Antibody Fv designs against an Enterobacterales DNA-binding protein

A helical tyrosine stood out on this target, a DNA-binding protein from Enterobacterales, with acidic residues farther along its helix and an amide-rich stretch nearby. All structures and outcomes described here were computed, and none was measured.

Target sequence: MATMIKKGAGIKLPDCPIVFYLPQPSLSLTDYAAQTGQTERAVRQQADNNQLVLMKEKAGRERRVNMVYLLLSAYEEAQEALSQKVK

Starting Fv: VH: EVQLVESGGGLVQPGGSLRLSCAASGFSLSINQMHWVRQAPGKGLEWVAYIFTFQDDTSYADSVKGRFTISADTSKNTAYLQMNSLRAEDTAVYYCAREQIIFALGPPFLPIYLIRYWGQGTLVTVSS VL: DIQMTQSPSSLSASVGDRVTITCRASQSIDDYLAWYQQKPGKAPKLLIYSASTLQSGVPSRFSGSRSGTDFTLTISSLQPEDFATYYCQQLFNPEWTFGQGTKVEIK

Numbering is sequential along each chain and follows no antibody scheme. Binder residues are labelled heavy or light, and all others belong to the target.

In the starting model, heavy Ile31, Phe52 and Phe54 gathered around that tyrosine, Tyr69. Heavy Arg98 formed salt bridges with Glu76 and Glu80, while CDR-L3 met Asn49, Asn50 and Gln51. Each mutant was built from and compared with the reference, the best design up to that point.

1. The first mutant was heavy I31L + Y113R. Heavy Ile31 had rested against Tyr69, Leu72 and Glu76, and heavy Tyr113 against Gln51, hydrogen-bonding to its backbone. Predicted binding was stronger, and this became the reference. The leucine kept the isoleucine's contacts, while the arginine bonded to the Asn50 backbone. A long, flexible donor may suit that loop's carbonyls, though either substitution could have been responsible.

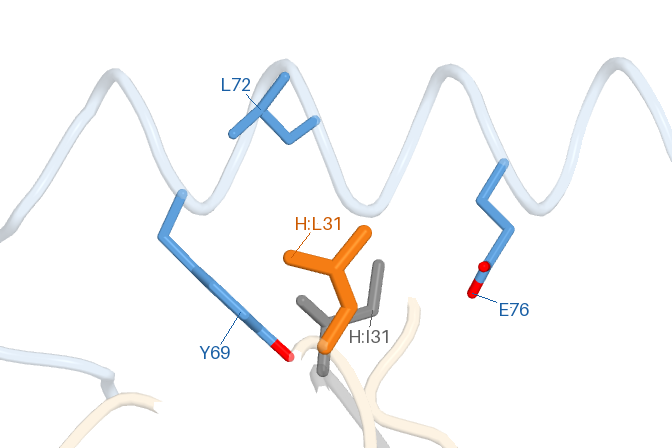
Heavy I31L beside Tyr69, Leu72 and Glu76, with the old side chain gray, the new one orange and target residues blue. The close-ups each come from a single predicted structure, whose polar contacts are dashed; a bond that most other predictions lack is treated as absent in the text.

2. Heavy S28T + P111Y altered a serine whose backbone bonded to Glu76 and a proline lying against Gln46 and Gln51. The mutant was inferior by the score. The threonine added a hydrogen bond to Glu76, but the tyrosine traded both glutamines for Leu52, which heavy Phe103 no longer reached. The larger ring may have crowded CDR-H3.

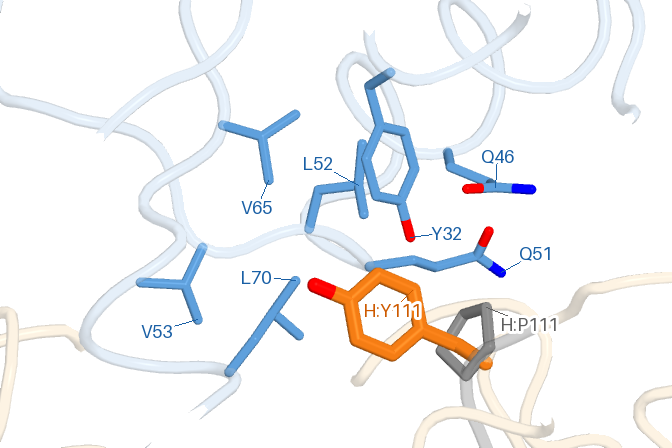
Heavy P111Y with surrounding target residues, including Gln46, Gln51 and Leu52.

3. Next came heavy F54Y + L110A + P111Y. Heavy Phe54 had contacted Val53 and Tyr69, heavy Leu110 had grazed Gln38 and Gln46, and heavy Pro111 had met Gln46 and Gln51. Predicted binding was weaker. Heavy Tyr54 kept both partners without adding a hydrogen bond, and the alanine made no lasting contact. Heavy Tyr111 again took Leu52 as heavy Phe103 lost it, suggesting the same crowding.

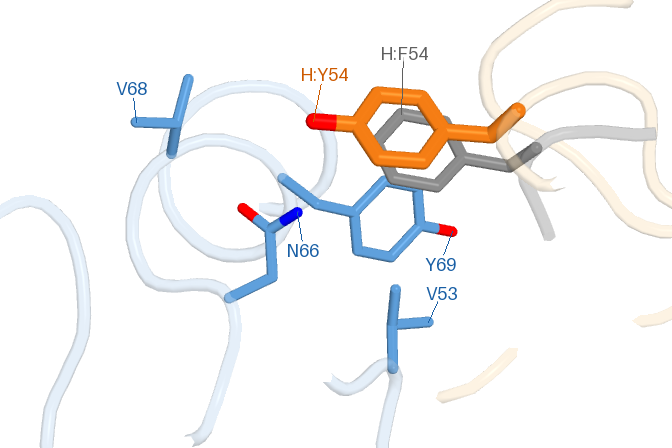
Heavy F54Y near Val53, Asn66, Val68 and Tyr69.

4. Heavy F54Y + P111Y replaced the same phenylalanine by Tyr69 and proline by Gln51, leaving heavy Leu110 in place. This proved far inferior by the score, and no reliable pose emerged. It differed from mutant 3 only at heavy 110, so alanine there seems to have softened the penalty, perhaps by giving the loop room.

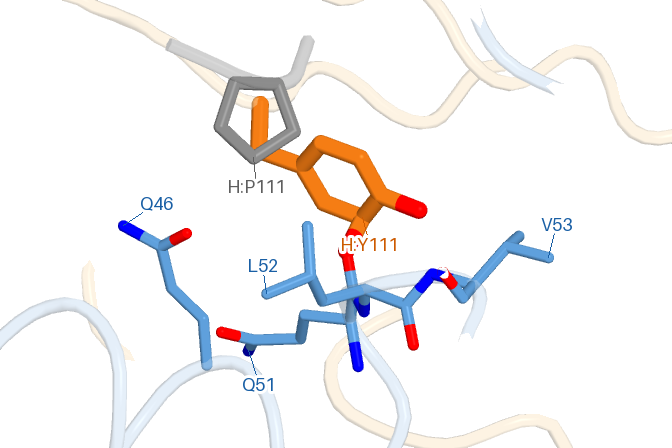
Heavy P111Y with Gln46, Gln51, Leu52 and Val53.

5. In heavy F54Y + R113Y, the ring against Val53 and Tyr69 gained a hydroxyl, and the arginine bonded to the Asn50 backbone reverted to tyrosine. Predicted binding was much weaker. The complex could not be modelled with confidence, so no contacts were available to explain the drop.

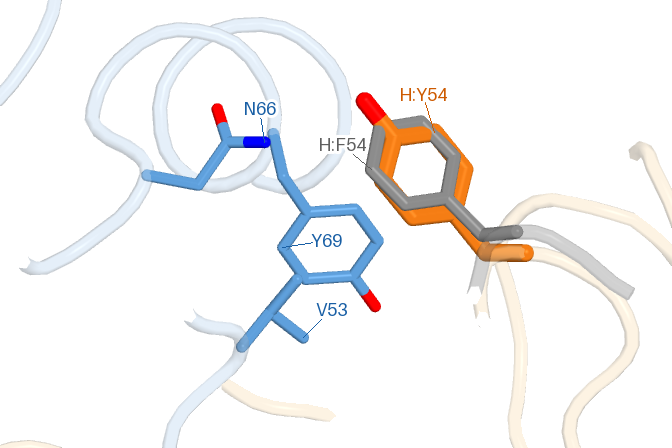
Heavy F54Y alongside Val53, Asn66 and Tyr69.

6. Heavy L31A + D57E shortened the leucine touching Tyr69, Leu72 and Glu76 and lengthened an aspartate with no stable partner. By the score, the result was inferior. The glutamate hydrogen-bonded to Asn50, but the alanine retained only the backbone bond to Tyr69, and heavy Ser28 and Asn32 lost their bonds to Glu76. A methyl group was probably too small to seat CDR-H1 on the helix.

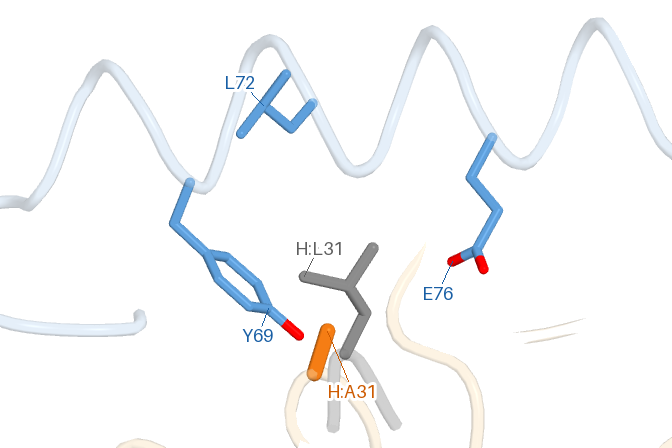
Heavy L31A opposite Tyr69, Leu72 and Glu76.

7. Heavy L110D + P111E put acids in place of the leucine skimming Gln38 and Gln46 and the proline against Gln46 and Gln51. Predicted binding was weaker, and the pose was uncertain. Adjacent carboxylates may have been costly to bury against neutral amides, and removing the proline may have loosened the loop.

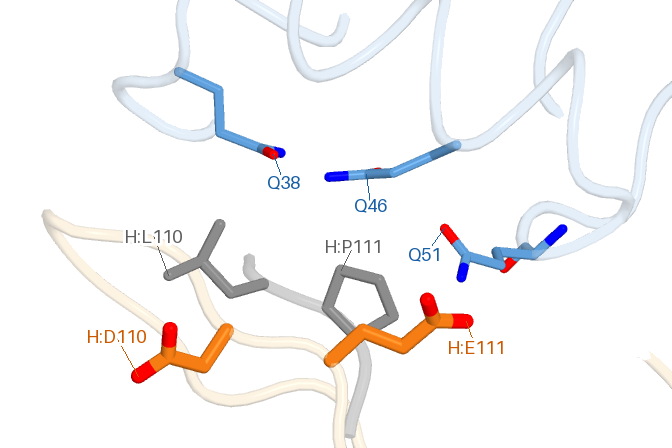
Heavy L110D + P111E near Gln38, Gln46 and Gln51.

8. Heavy F109G + R116A + light D30S removed a ring resting on Thr36, an arginine paired with Glu77 and an aspartate brushing Gln45. The combination was inferior by the score. The glycine only grazed Thr36 and Gln38, and the alanine and serine held no steady contacts. The lost salt bridge is a plausible cause, but it was not tested separately.

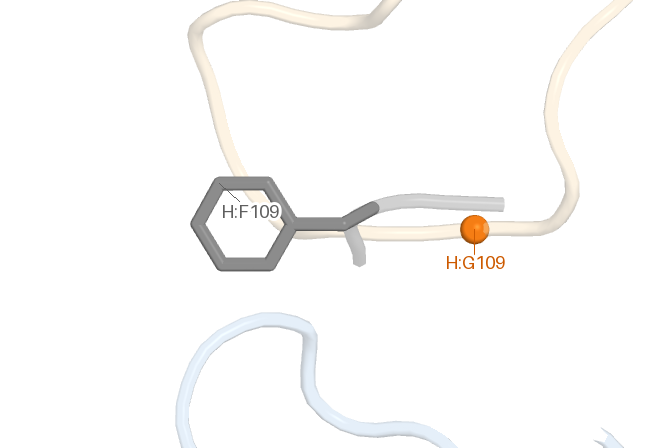
Heavy F109G, with the old binder laid onto the new pose and no target residue close enough to draw.

9. Heavy R98G + I102L changed the arginine bridging Glu76 and Glu80 and the isoleucine beside Glu77. Predicted binding was far weaker, with no dependable pose. Of the two, the glycine seems the likelier cause, since it removed the counter-charge to both glutamates and could have destabilized the base of CDR-H3.

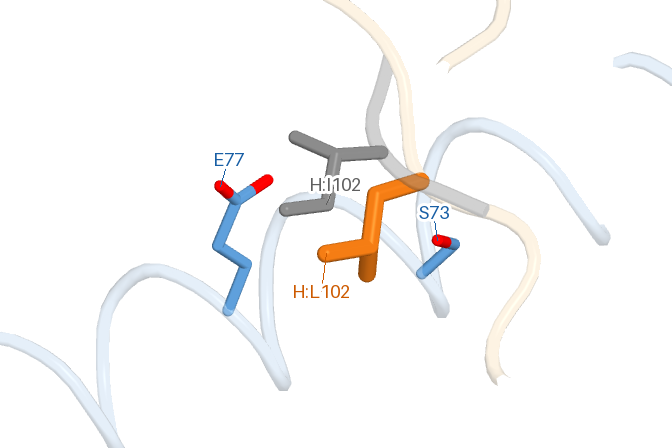
Heavy I102L next to Ser73 and Glu77.

10. Heavy S28T + F109G + L110A involved the serine backbone-bonded to Glu76, the phenylalanine on Thr36 and the leucine just reaching Gln38 and Gln46. This mutant was superior by the score and became the reference. The threonine kept the backbone bond, and the two small residues made only glancing contacts. Heavy Phe103 gained Tyr69, heavy Pro111 gained Leu52, and light Phe92 leaned on Gln51. A slimmer loop may have let its neighbors settle, although F109G had also appeared in the inferior mutant 8.

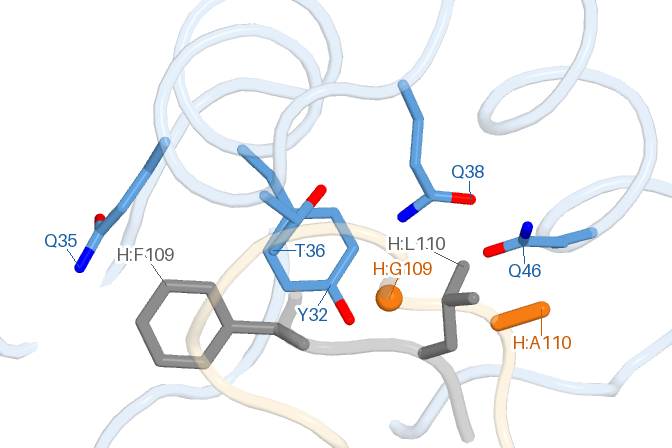
Heavy F109G + L110A facing the target's Tyr32, Gln35, Thr36, Gln38 and Gln46.

11. Heavy T28H + L31V + R113Q replaced the threonine at Glu76, the leucine against Tyr69 and Leu72, and the arginine bonded to the Asn50 backbone. Predicted binding was weaker. The histidine preserved the backbone bond, but the valine missed Leu72 and the glutamine bonded to Gln51 instead. Heavy Ile101 lost its bond to Ser73 while the CDR-H3 tip found new partners. Shorter reach at heavy 31 and 113 may have outweighed those gains.

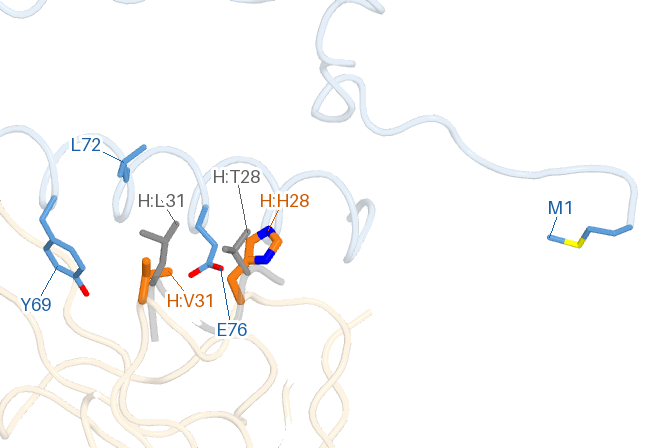
Heavy T28H + L31V with Met1, Tyr69, Leu72 and Glu76.

12. Heavy I102T + light F92Y introduced hydroxyls where an isoleucine had lain against Glu77 and a phenylalanine against Asn49 and Gln51. Predicted binding was stronger, making this the reference. The threonine hydrogen-bonded to Glu77, and the tyrosine bonded to Asn49 and, through the backbone, to Gln51. Heavy Gly109 also gained a backbone bond to the target's Tyr32. A hydroxyl plausibly suits a carboxylate better than a hydrocarbon does, but the substitutions were not separated.

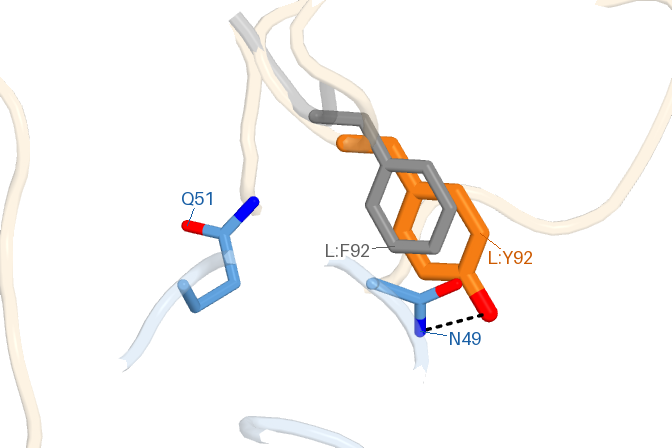
Light F92Y beside Asn49 and Gln51.

13. Heavy G109D + light P94K placed charges at the glycine bonded to the target's Tyr32 and the proline touching Asn50. The pair was inferior by the score. The lysine still met Asn50, but the aspartate exchanged the backbone bond for contact with Thr36. Heavy Asp57 lost a salt bridge to Lys56, and heavy Ile101 left Tyr69. Replacing glycine and proline may have changed the shapes of both loops.

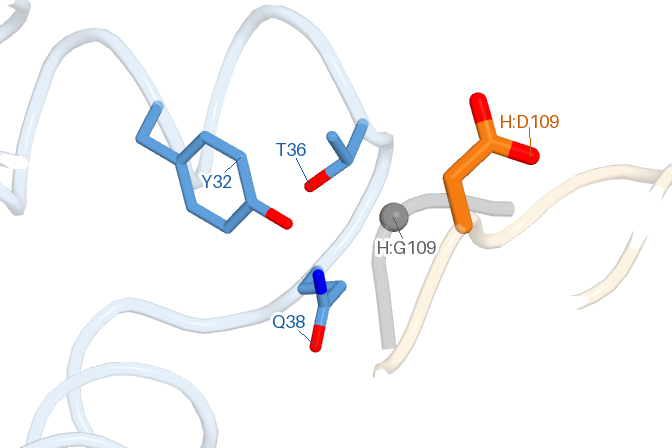
Heavy G109D with the target's Tyr32, Thr36 and Gln38.

14. Heavy L31R + R113K changed the leucine on Tyr69 and Leu72 and the arginine that now bonded to the backbones of Asn50 and Gln51. Predicted binding was much weaker, despite new salt bridges elsewhere. Heavy Arg31 kept Leu72 and the backbone bond but no longer packed against Tyr69, and the lysine scarcely reached Asn50 or Gln51. Charge probably suited the nonpolar patch poorly, and an amine may not replace a guanidinium's spread of donors.

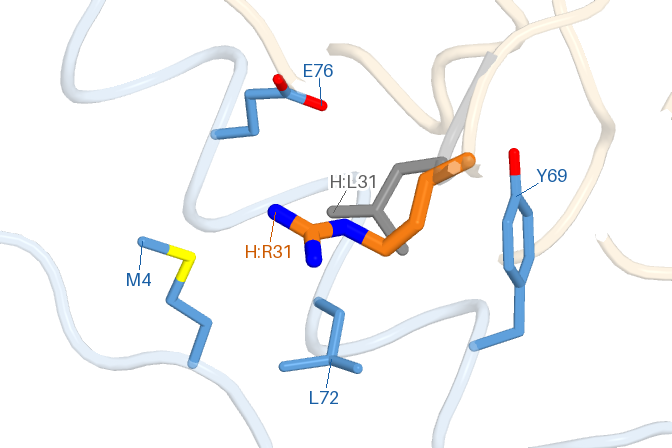
Heavy L31R among Met4, Tyr69, Leu72 and Glu76.

15. Heavy A104K + Y117N altered an alanine at the fringe of Glu77 and a tyrosine hydrogen-bonded to Gln84. The score rated this mutant inferior. Neither new side chain held a target contact. The asparagine was presumably too short for Gln84, and a nearby glutamate was not enough to give the lysine a salt bridge.

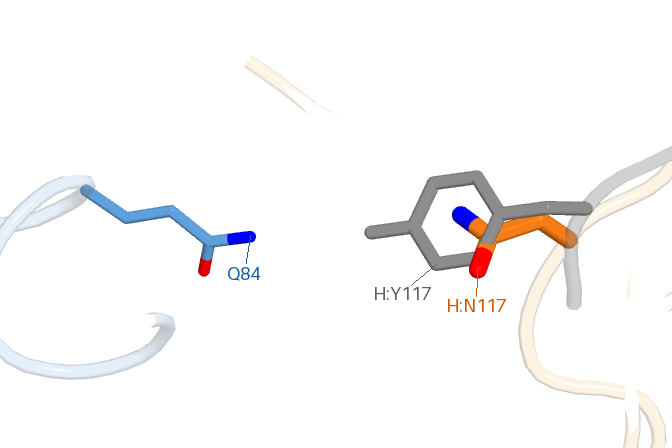
Heavy Y117N and Gln84.

16. Heavy D57I + P108E + light Y32R replaced the aspartate paired with Lys56, a proline skirting Thr36 and Gln38, and a tyrosine against Gln51. Predicted binding was weaker, and the pose shifted. The isoleucine met Asn50, the arginine bonded to Gln45, and the glutamate found no partner. These contacts apparently did not repay the lost salt bridge and aromatic packing, though the shift obscured individual effects.

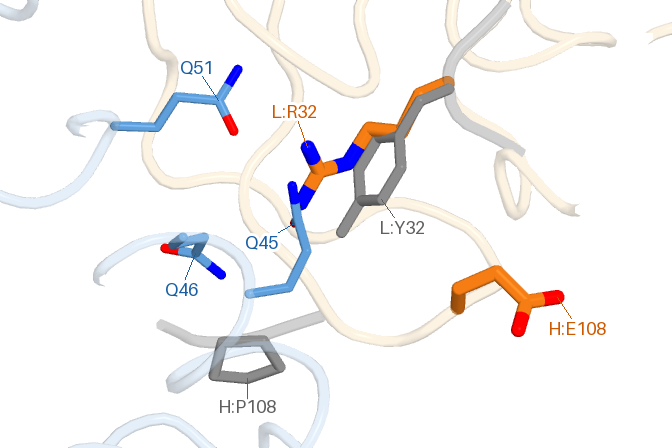
Heavy P108E + light Y32R near Gln45, Gln46 and Gln51, with the old binder laid onto the new pose.

17. Light D30S + Y92L exchanged the aspartate brushing Gln45 and the tyrosine bonded to Asn49 and Gln51. The mutant was superior by the score and was carried forward as the reference. The serine grazed Asn49, while the leucine lay against it and made a backbone bond to Asn50. Light Tyr32 also reached Asn49. The hydroxyl at light 92 was thus dispensable here, and smaller side chains may have allowed a closer fit.

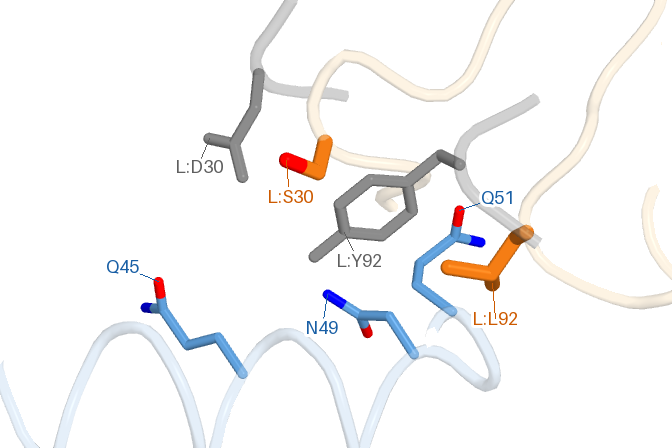
Light D30S + Y92L with Gln45, Asn49 and Gln51.

18. Heavy F54Y + light L92F changed the phenylalanine now touching Asn66 and Tyr69 and the leucine against Asn49. Predicted binding was weaker. The tyrosine traded Asn66 for Val53, the backbone bond from light 92 returned to Gln51, and light Tyr32 lost Asn49. Either substitution could have disturbed the fit. Every mutant containing F54Y was inferior, though none carried it alone.

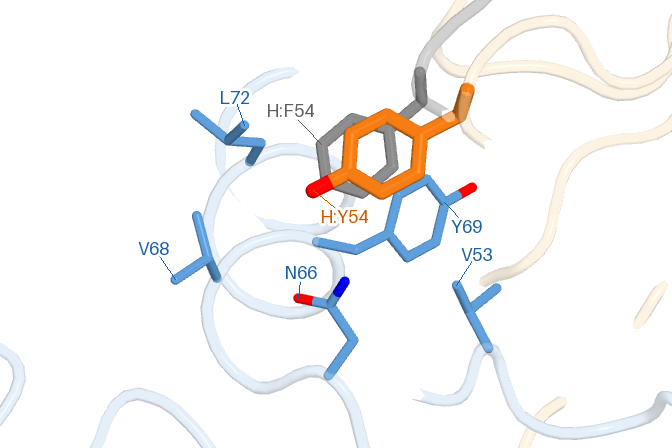
Heavy F54Y with Val53, Asn66, Val68, Tyr69 and Leu72.

Mutant 17 was the best overall, carrying heavy S28T + I31L + I102T + F109G + L110A + Y113R and light D30S + F92L relative to the start. Its predicted binding was far stronger than the starting design's, and its interface was modelled with moderate confidence.

Final Fv: VH: EVQLVESGGGLVQPGGSLRLSCAASGFTLSLNQMHWVRQAPGKGLEWVAYIFTFQDDTSYADSVKGRFTISADTSKNTAYLQMNSLRAEDTAVYYCAREQITFALGPPGAPIRLIRYWGQGTLVTVSS VL: DIQMTQSPSSLSASVGDRVTITCRASQSISDYLAWYQQKPGKAPKLLIYSASTLQSGVPSRFSGSRSGTDFTLTISSLQPEDFATYYCQQLLNPEWTFGQGTKVEIK

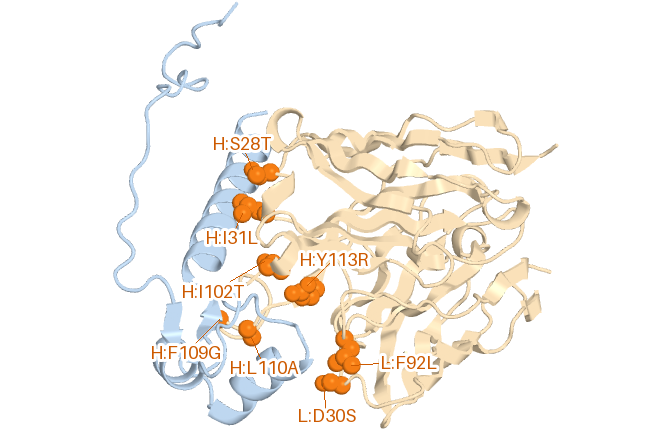
The final complex, with the target pale blue, the binder pale orange and side chains that differ from the start shown as orange spheres.

Because substitutions always came in groups, the preferences at single positions are inferences. Around Tyr69 and Leu72, the predictions favor nonpolar cover from heavy Leu31, Phe52, Phe54 and Ile101, with heavy Phe103 against Leu70. The glutamates call for positive charge or hydrogen-bond donors: heavy Arg98 for Glu76 and Glu80, heavy Asn32 for Glu76, and heavy Thr102 for Glu77. Heavy Asp57 supplies the opposite charge for Lys56.

Along Asn49 to Leu52, the predictions favor backbone hydrogen bonds and compact packing, provided by heavy Arg113 and Pro111 and light Tyr32, Leu91 and Leu92, with small residues at heavy 109 and 110. They argue against shortening or charging heavy 31, placing tyrosine at heavy 54 or 111, introducing acids at heavy 108 to 111, and giving up the arginines at heavy 98 and 113.